Varying a minibinder against an Enterococcus phosphatase

The binder covers a surface of loops, strand residues and helix faces on 2,3-diketo-5-methylthio-1-phosphopentane phosphatase from Enterococcus. Much of this surface is polar or charged, with nonpolar patches in between.

Target sequence: MKKLNESVRYKFVIDFDGTISINDSTTMLAETYIPELHQAYLSDIRQKKISVRTYIKEQLEAIRISKEEFICTLQENMLIDLSFKNFLIKEWDFVIVSAGTCQNVYYSLKGEGMSIPNERVISNQLIFADGKMTVEHPQLFYDQENGVDKAKVIRSYQKQGYQVIFIGDSISDFEGSKAADIVYAKKGQQLSDYLNKQGLPFIEYQDFNEIIEHVQTYIATLR

The binder has 63 residues, forming an opening loop and two helices.

Starting sequence: MKKDDYGLSPLEGLTLIYLEGAKDDLRAVLENNDGEDAEEKIKEAIEYIKEARKTFKKAIAMR

A model of the two together, with the target as the first chain:
Amino acid sequence: MKKLNESVRYKFVIDFDGTISINDSTTMLAETYIPELHQAYLSDIRQKKISVRTYIKEQLEAIRISKEEFICTLQENMLIDLSFKNFLIKEWDFVIVSAGTCQNVYYSLKGEGMSIPNERVISNQLIFADGKMTVEHPQLFYDQENGVDKAKVIRSYQKQGYQVIFIGDSISDFEGSKAADIVYAKKGQQLSDYLNKQGLPFIEYQDFNEIIEHVQTYIATLR
Amino acid sequence: MKKDDYGLSPLEGLTLIYLEGAKDDLRAVLENNDGEDAEEKIKEAIEYIKEARKTFKKAIAMR
């Protein structure tokens, strides 16, 4: 039972690959460095023979490059929706939740001049040692199928009194989309098509400028 | 491990995320103290603190 009249607290939970970025960082790295092996992983995930966690972890761990080459390749080849810069200017409360790695997120955005504090990114850890990359999962948000449990992150914020605004693009975001209070799904991508077919509510968007305008029009406390 | 422009490694960032989780659980208890729900939030806050400690020790070991 609510005991006080309190203002609504909002938290944005934002996917990275295909949402803030246009392309997928793990897929880009795998196509660049292990193209033949990548085709097998791509076939297996399309046939549902492997999980998203396996697809990401095993491909990254199969790549043999230096940290310097990893950074350079991300910064040269990641395509970022630059309207996200306008979102950052709003200084709304957000976290990025990514099935990739913290390093994928940080270096991709840094390449476009966007510096996101590590305390705003929930993702896997990429460790460089002895010419190898190793993926480690965040323990309290670990999910066996997806590596990172986006729905658990969302539900945790809701239990803490937040209204959660989720922004995503792919079918892997479906469970998070069901959990969230407000959903923005990228136009013409898997998530929007799937939510539409399921009759579930969402707002369609093309870039972050549309999200900002919609939020400022319909969510009075974030104007 | 390389630090961001705010002086945090990724593991130090995750440590702060867990500590904020604990703080937010306890704030929610103070704002809406319903018996069983309060106990669940306090237990979750304790788990956040335990994991924050583990994550921080790992971050220091990797410096």
């Amino acid at each position: 039972m609510k005991k006080l009249n309190e203002s609504v607290r909002y938290k944005f939970v934002i996917d990275f690959d295909g949402t803030i970025s246009i392309n997928d960082s793990t897929t880009m790295l795998a196509e660049t460095y292990i193209p033949e092996l990548h085709q097998a992983y791509l076939s297996d995930i399309r046939q549902k023979k492997i999980s998203v966690r396996t697809y990401i972890k095993e491909q990254l761990e199969a790549i043999r490059i230096s940290k310097e080459e990893f950074i350079c390749t991300l910064q040269e080849n990641m395509l970022i929706d630059l309207s996200f810069k306008n979102f950052l200017i709003k200084e709304w409360d957000f976290v990025i939740v990514s099935a990739g790695t913290c390093q994928n997120v940080y270096y991709s955005l840094k390449g476009e001049g966007m510096s996101i504090p590590n305390e705003r990114v929930i993702s896997n850890q990429l460790i460089f040692a002895d010419g190898k990359m190793t993926v480690e999962h965040p323990q309290l948000f670990y999910d066996q199928e997806n590596g990172v449990d986006k729905a658990k992150v969302i539900r945790s914020y809701q239990k803490q009194g937040y209204q959660v605004i989720f922004i995503g693009d792919s079918i892997s975001d479906f469970e998070g989309s069901k959990a969230a209070d407000i959903v923005y799904a990228k136009k013409g991508q898997q998530l929007s098509d799937y939510l539409n077919k399921q009759g579930l509510p969402f707002i369609e968007y093309q870039d972050f400028n549309e999200i900002i305008e919609h939020v400022q029009t319909y969510i009075a406390t974030l104007r | 491990m390389k630090k961001d422009d705010y002086g945090l490694s990724p593991l130090e960032g995750l440590t702060l995320i867990y500590l904020e989780g604990a703080k937010d659980d306890l704030r929610a208890v103070l704002e809406n103290n319903d018996g069983e729900d309060a106990e669940e939030k306090i237990k979750e806050a304790i788990e956040y603190i335990k994991e924050a400690r583990k994550t921080f020790k790992k971050a220091i070991a990797m410096r």

All structures and effects on binding here are computed rather than measured, and may be mistaken. Each mutant is made from the best design so far and compared with it, and changes carry forward only where stated.

The first mutant combines L16I and D24P in the binder's first helix. L16 rests against target E119, while D24 contacts target Q160 and hydrogen-bonds to Y162. The modelled interface deteriorates sharply. I16 still meets E119, but P24 loses Y162. Proline probably also strains the helix, though the two changes are not tested separately.

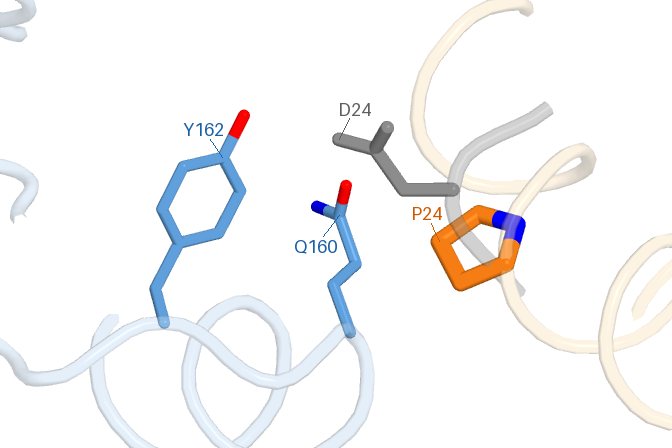
D24P beside target Q160 and Y162, with the old side chain gray, the new one orange and target residues blue. Each close-up shows one of several predicted models, with close polar atoms joined by dashes; the text counts only contacts that most of the models share.

E31K replaces a glutamate salt-bridged to target R9, and Y48F alters a second-helix tyrosine that covers target L140 and F141 and hydrogen-bonds to S156. This mutant scores far below the start. K31 finds no steady partner, and F48 keeps the packing but lacks the bonding hydroxyl. Either lost polar link could contribute.

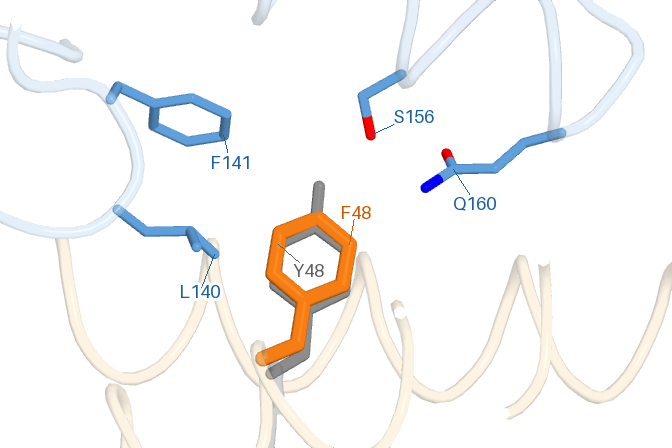
Y48F with target L140, F141 and S156.

R27K changes a first-helix arginine that lies against target R9 and bonds to the Q160 backbone, while E47D shortens a second-helix residue grazing target L140. The pair is predicted to diminish binding. D47 remains peripheral, K27 has no steady contact, and binder E31 loses its salt bridge. Arginine's broad tip may suit this spot despite the nearby positive charge.

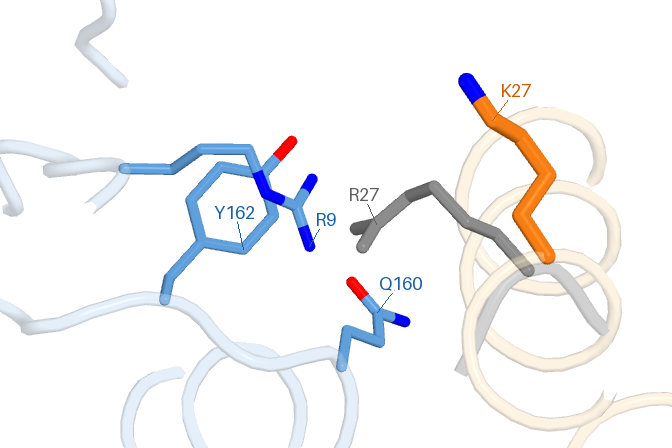
R27K with target R9, Q160 and Y162.

Next, Y6F accompanies P10Y. Y6, in the opening loop, sits on target S115 and P117, and P10, early in the first helix, meets target C102 and N118. The result scores far below the start. Y10 reaches new partners, including target Q125 and the S123 backbone, but F6 only brushes target Y106, and binder D4 releases N118. The loop's losses may outweigh the gains.

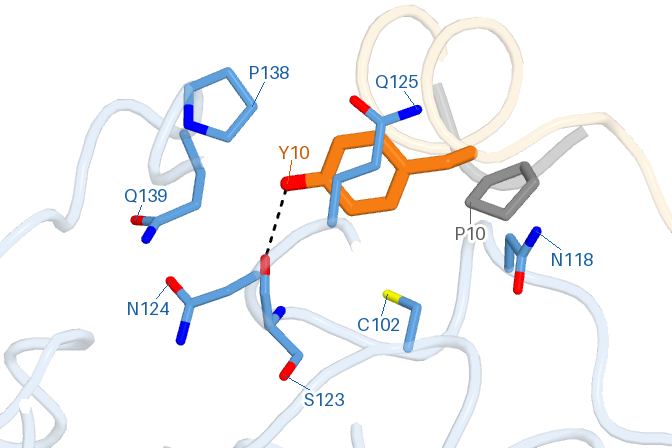
P10Y with target C102, N118, S123 and Q125.

D5L replaces a loop aspartate that forms a salt bridge with target K110 and a hydrogen bond with S115. Alone, it is predicted to diminish binding greatly. The binder can no longer be placed reliably. Leucine can make neither polar link, which suggests that they anchor the loop.

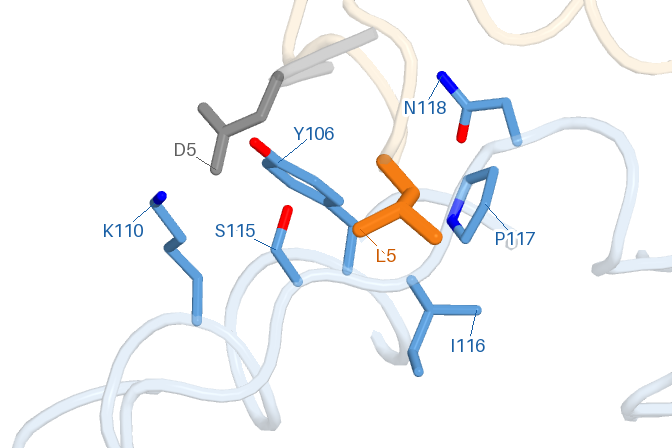
D5L laid onto the earlier design's pose, near target K110 and S115.

Y6G removes the ring resting on target S115 and P117, and E47F adds a ring where glutamate only skims target L140. The modelled interface deteriorates severely, leaving no trustworthy arrangement to inspect. Glycine may cost packing and loosen the loop, but E47F could share the blame.

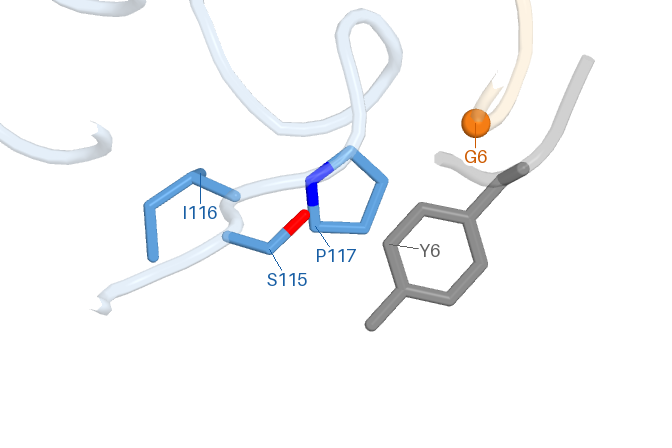
Y6G laid onto the earlier design's pose, near target S115, I116 and P117.

P10E puts a charge where proline meets target C102 and N118, and K58R changes the second-helix lysine paired with target E136. Together they score far below the start. The binder's placement is uncertain, so contacts cannot explain the drop.

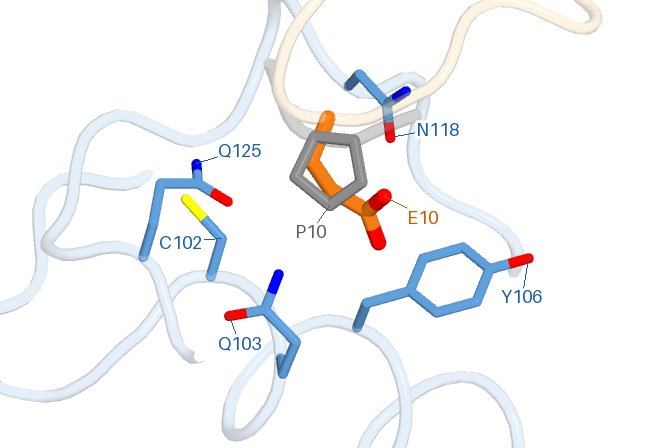
P10E with target C102, Y106 and N118.

G13V enlarges a first-helix glycine lying just within reach of target N118 and E119, while E44S shortens a second-helix glutamate bonded to target S156. Predicted binding diminishes steeply, and no dependable pose emerges. Valine might crowd the target loop, or serine might fall short of S156.

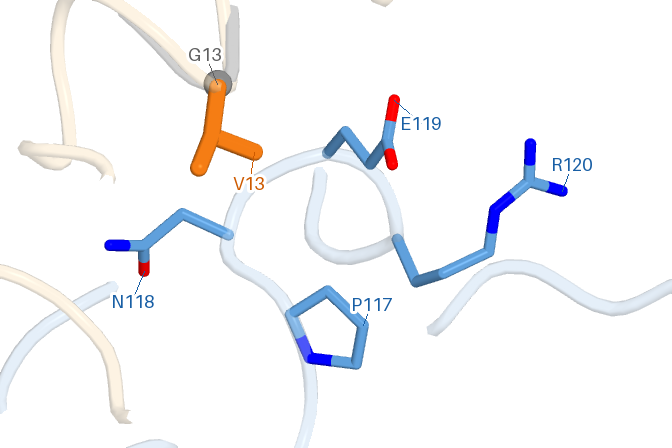
G13V laid onto the earlier design's pose, near target N118 and E119.

D25Y replaces a first-helix aspartate that touches and hydrogen-bonds to target Q160. The modelled interface improves, making this the best design so far. Y25 lies against target S156 and Q160 and bonds to the S156 backbone, probably benefiting from a broad ring with a polar tip. The binder also shifts, rearranging contacts elsewhere. D25Y carries forward.

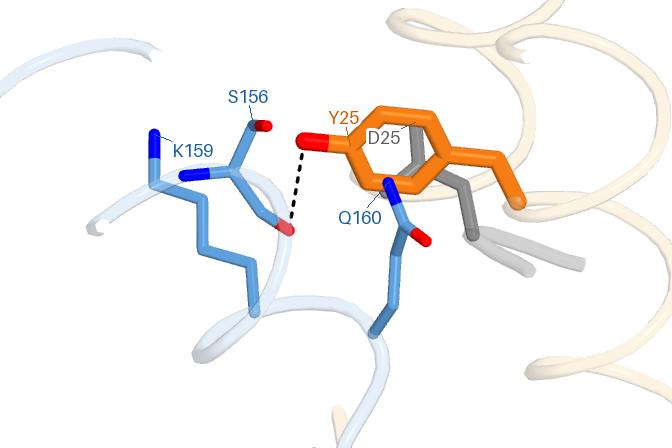
D25Y with target S156, K159 and Q160.

N33P alters the loop between the binder's helices, where asparagine has no steady target contact. The mutant scores about level with the D25Y design. Proline makes no lasting contact either, which may explain the indifference.

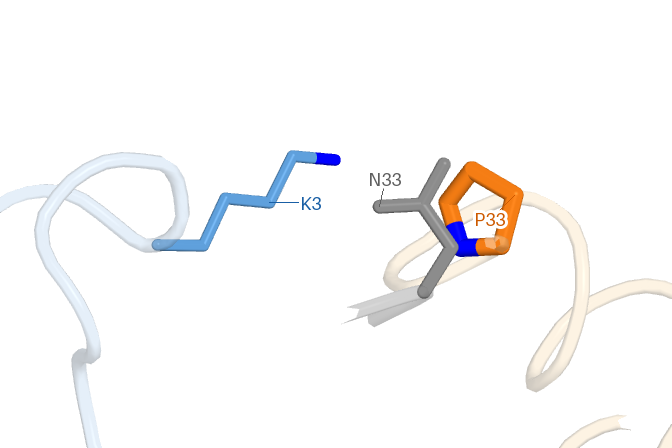
N33P near target K3.

P10L comes with I17F in the first helix. In the shifted pose, P10 touches target Q125, L126 and I127, while I17 only grazes the region around target E119 and I122. Predicted binding is essentially unchanged. L10 meets target C102, Q103, Y106 and N118, and F17 settles on E119 and I122. Binder D5 loses Y106, however, so gains and losses may cancel.

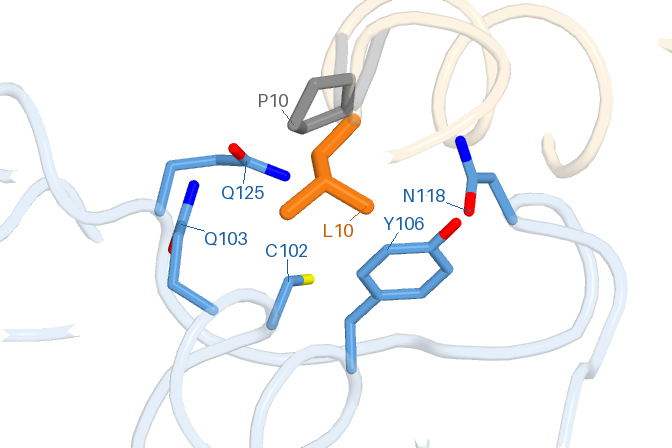
P10L near target C102, Q103, Y106 and N118, with the old binder laid onto the new pose.

P10M replaces the same proline, resting on target Q125 through I127, and K41D reverses a second-helix charge that scarcely reaches target K159. The modelled interface holds about steady. M10 finds the partners that leucine found, and D41 forms a salt bridge with K159. The pose shifts too, apparently trading contacts for others of similar worth.

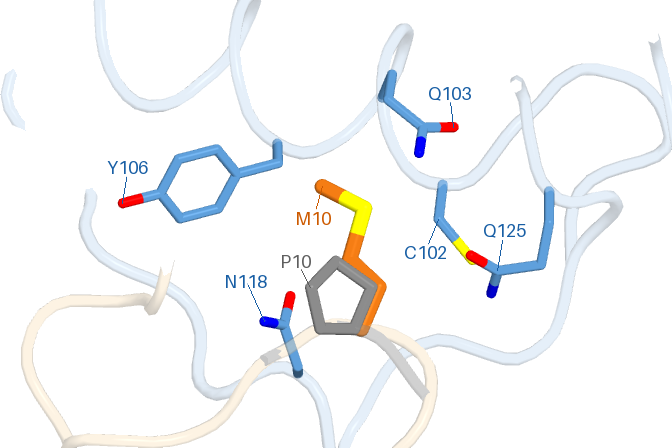
P10M near target C102, Q103, Y106 and N118, with the old binder laid onto the new pose.

Y48H changes the tyrosine covering target L140 and F141. It scores below the best design so far. H48 retains only L140, suggesting that a smaller, more polar ring covers this nonpolar patch less well.

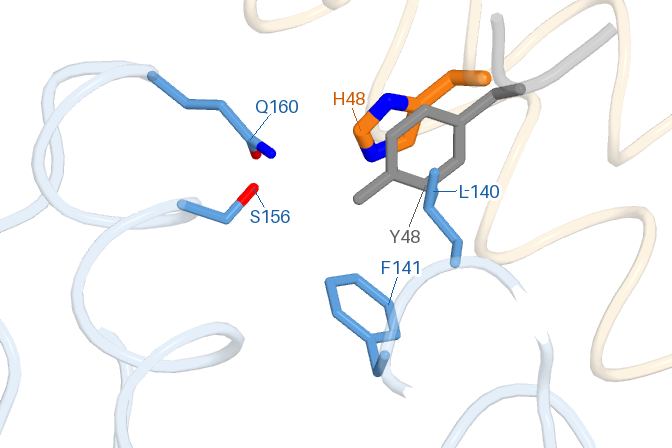
Y48H with target L140, F141 and S156.

N33D adds a negative charge to the connecting loop, at an asparagine with no steady partner. Predicted binding hardly moves. D33 also stays free of the target, and new hydrogen bonds from binder Y25 and Y48 to target S156 bring no evident benefit.

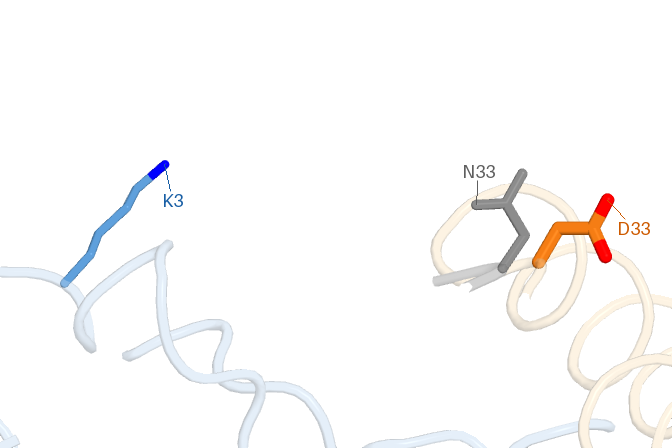
N33D near target K3.

L11R replaces a first-helix leucine lying on target I127 and E136, while Y48H again changes the ring over target L140 and F141. The modelled interface deteriorates greatly. R11 gains a salt bridge with E136, but H48 loses F141 and binder D5 loses its bridge to target K110. Since Y48H alone costs less, L11R seems to add harm.

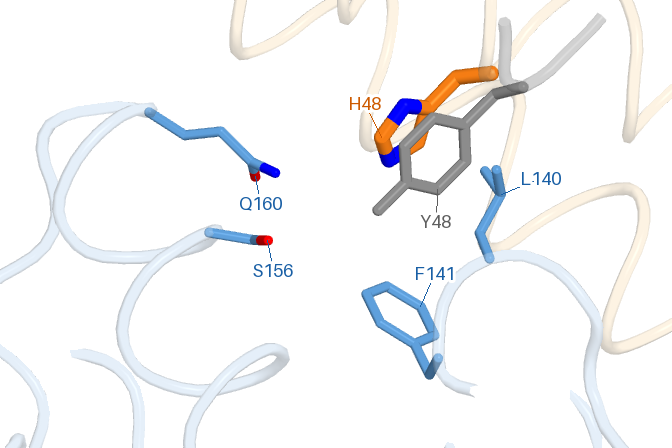
Y48H beside target L140, F141, S156 and Q160.

L14Q changes a first-helix leucine resting on target Q125 and P138, and K41D again replaces the lysine at the fringe of target K159. The pair is predicted to boost binding, and both changes carry forward. Q14 hydrogen-bonds to Q125, while D41 has no steady contact. The pose shifts, and binder D4 regains its bonds to target N118. Glutamine may suit this partly polar site better than leucine.

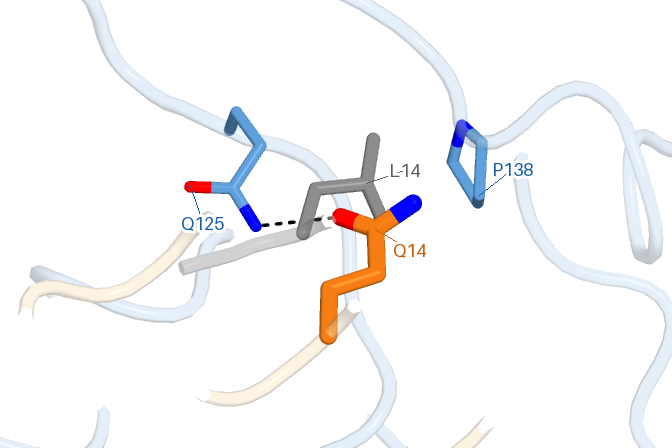
L14Q with target Q125 and P138.

N33P now accompanies D41K, which restores the starting lysine. In the best design so far, N33 touches target L4 and D41 lacks a partner. This mutant scores above that design, and both changes are kept. P33 makes no steady contact, whereas K41 lies along target K159 and bonds to its backbone. Lysine's reach plausibly helps, although proline might also steady the loop.

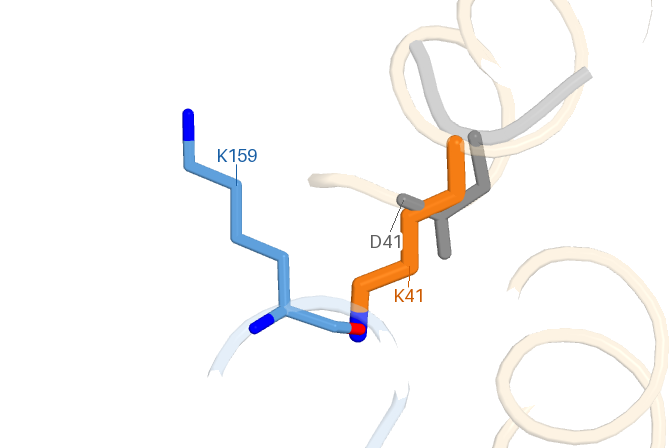
D41K with target K159.

L8V changes a loop leucine that touches target E119 and bonds through its backbone to N118. With it, Q14N shortens a glutamine that now only brushes target N118, Q125 and P138. Predicted binding diminishes sharply. V8 keeps the backbone bond, and N14 bonds to target Q125 and the V121 backbone. Binder D4, however, loses its hold on target Y106 and N118, which may matter more.

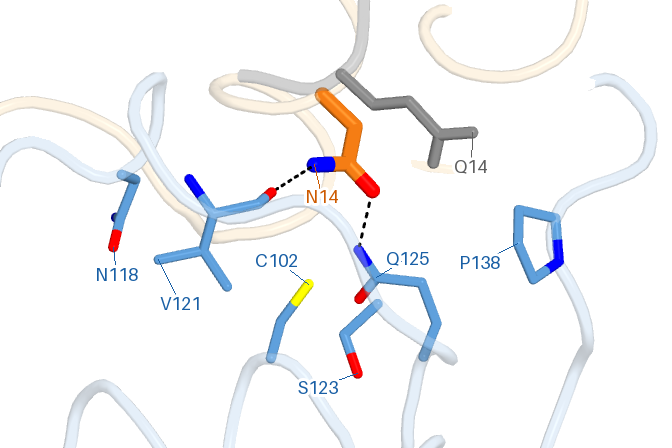
Q14N with target N118, V121 and Q125.

The best design overall carries L14Q, D25Y and N33P. It scores far above the start, and its interface is predicted with confidence.

Final sequence: MKKDDYGLSPLEGQTLIYLEGAKDYLRAVLENPDGEDAEEKIKEAIEYIKEARKTFKKAIAMR

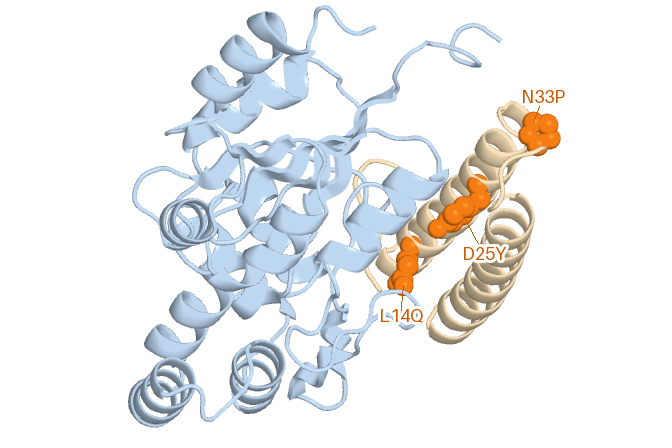
The final complex, with the target pale blue, the binder pale orange and side chains that differ from the start as orange spheres.

The predictions favor a binder whose opening loop stays anchored, with aspartates at 4 and 5 for target N118, K110 and S115, and tyrosine at 6 against target P117. Nonpolar L11 and I17 and the rings of Y18 and Y48 supply packing, with Y48 spanning target L140 and F141. Binder position 25 prefers tyrosine to aspartate beside target Q160, and position 14 appears to prefer glutamine to leucine. The binder's polar links include D24 to target Y162, E31 to target R9, K41 to the target K159 backbone and K58 to target E136, while position 33 is tolerant.

The predictions disfavor leucine at 5 and histidine at 48. Paired changes also caution, less directly, against proline in mid-helix, bulk at 13, lysine at 27 and reversed charge at 31. A new contact seems to offer little when it comes at the expense of established ones.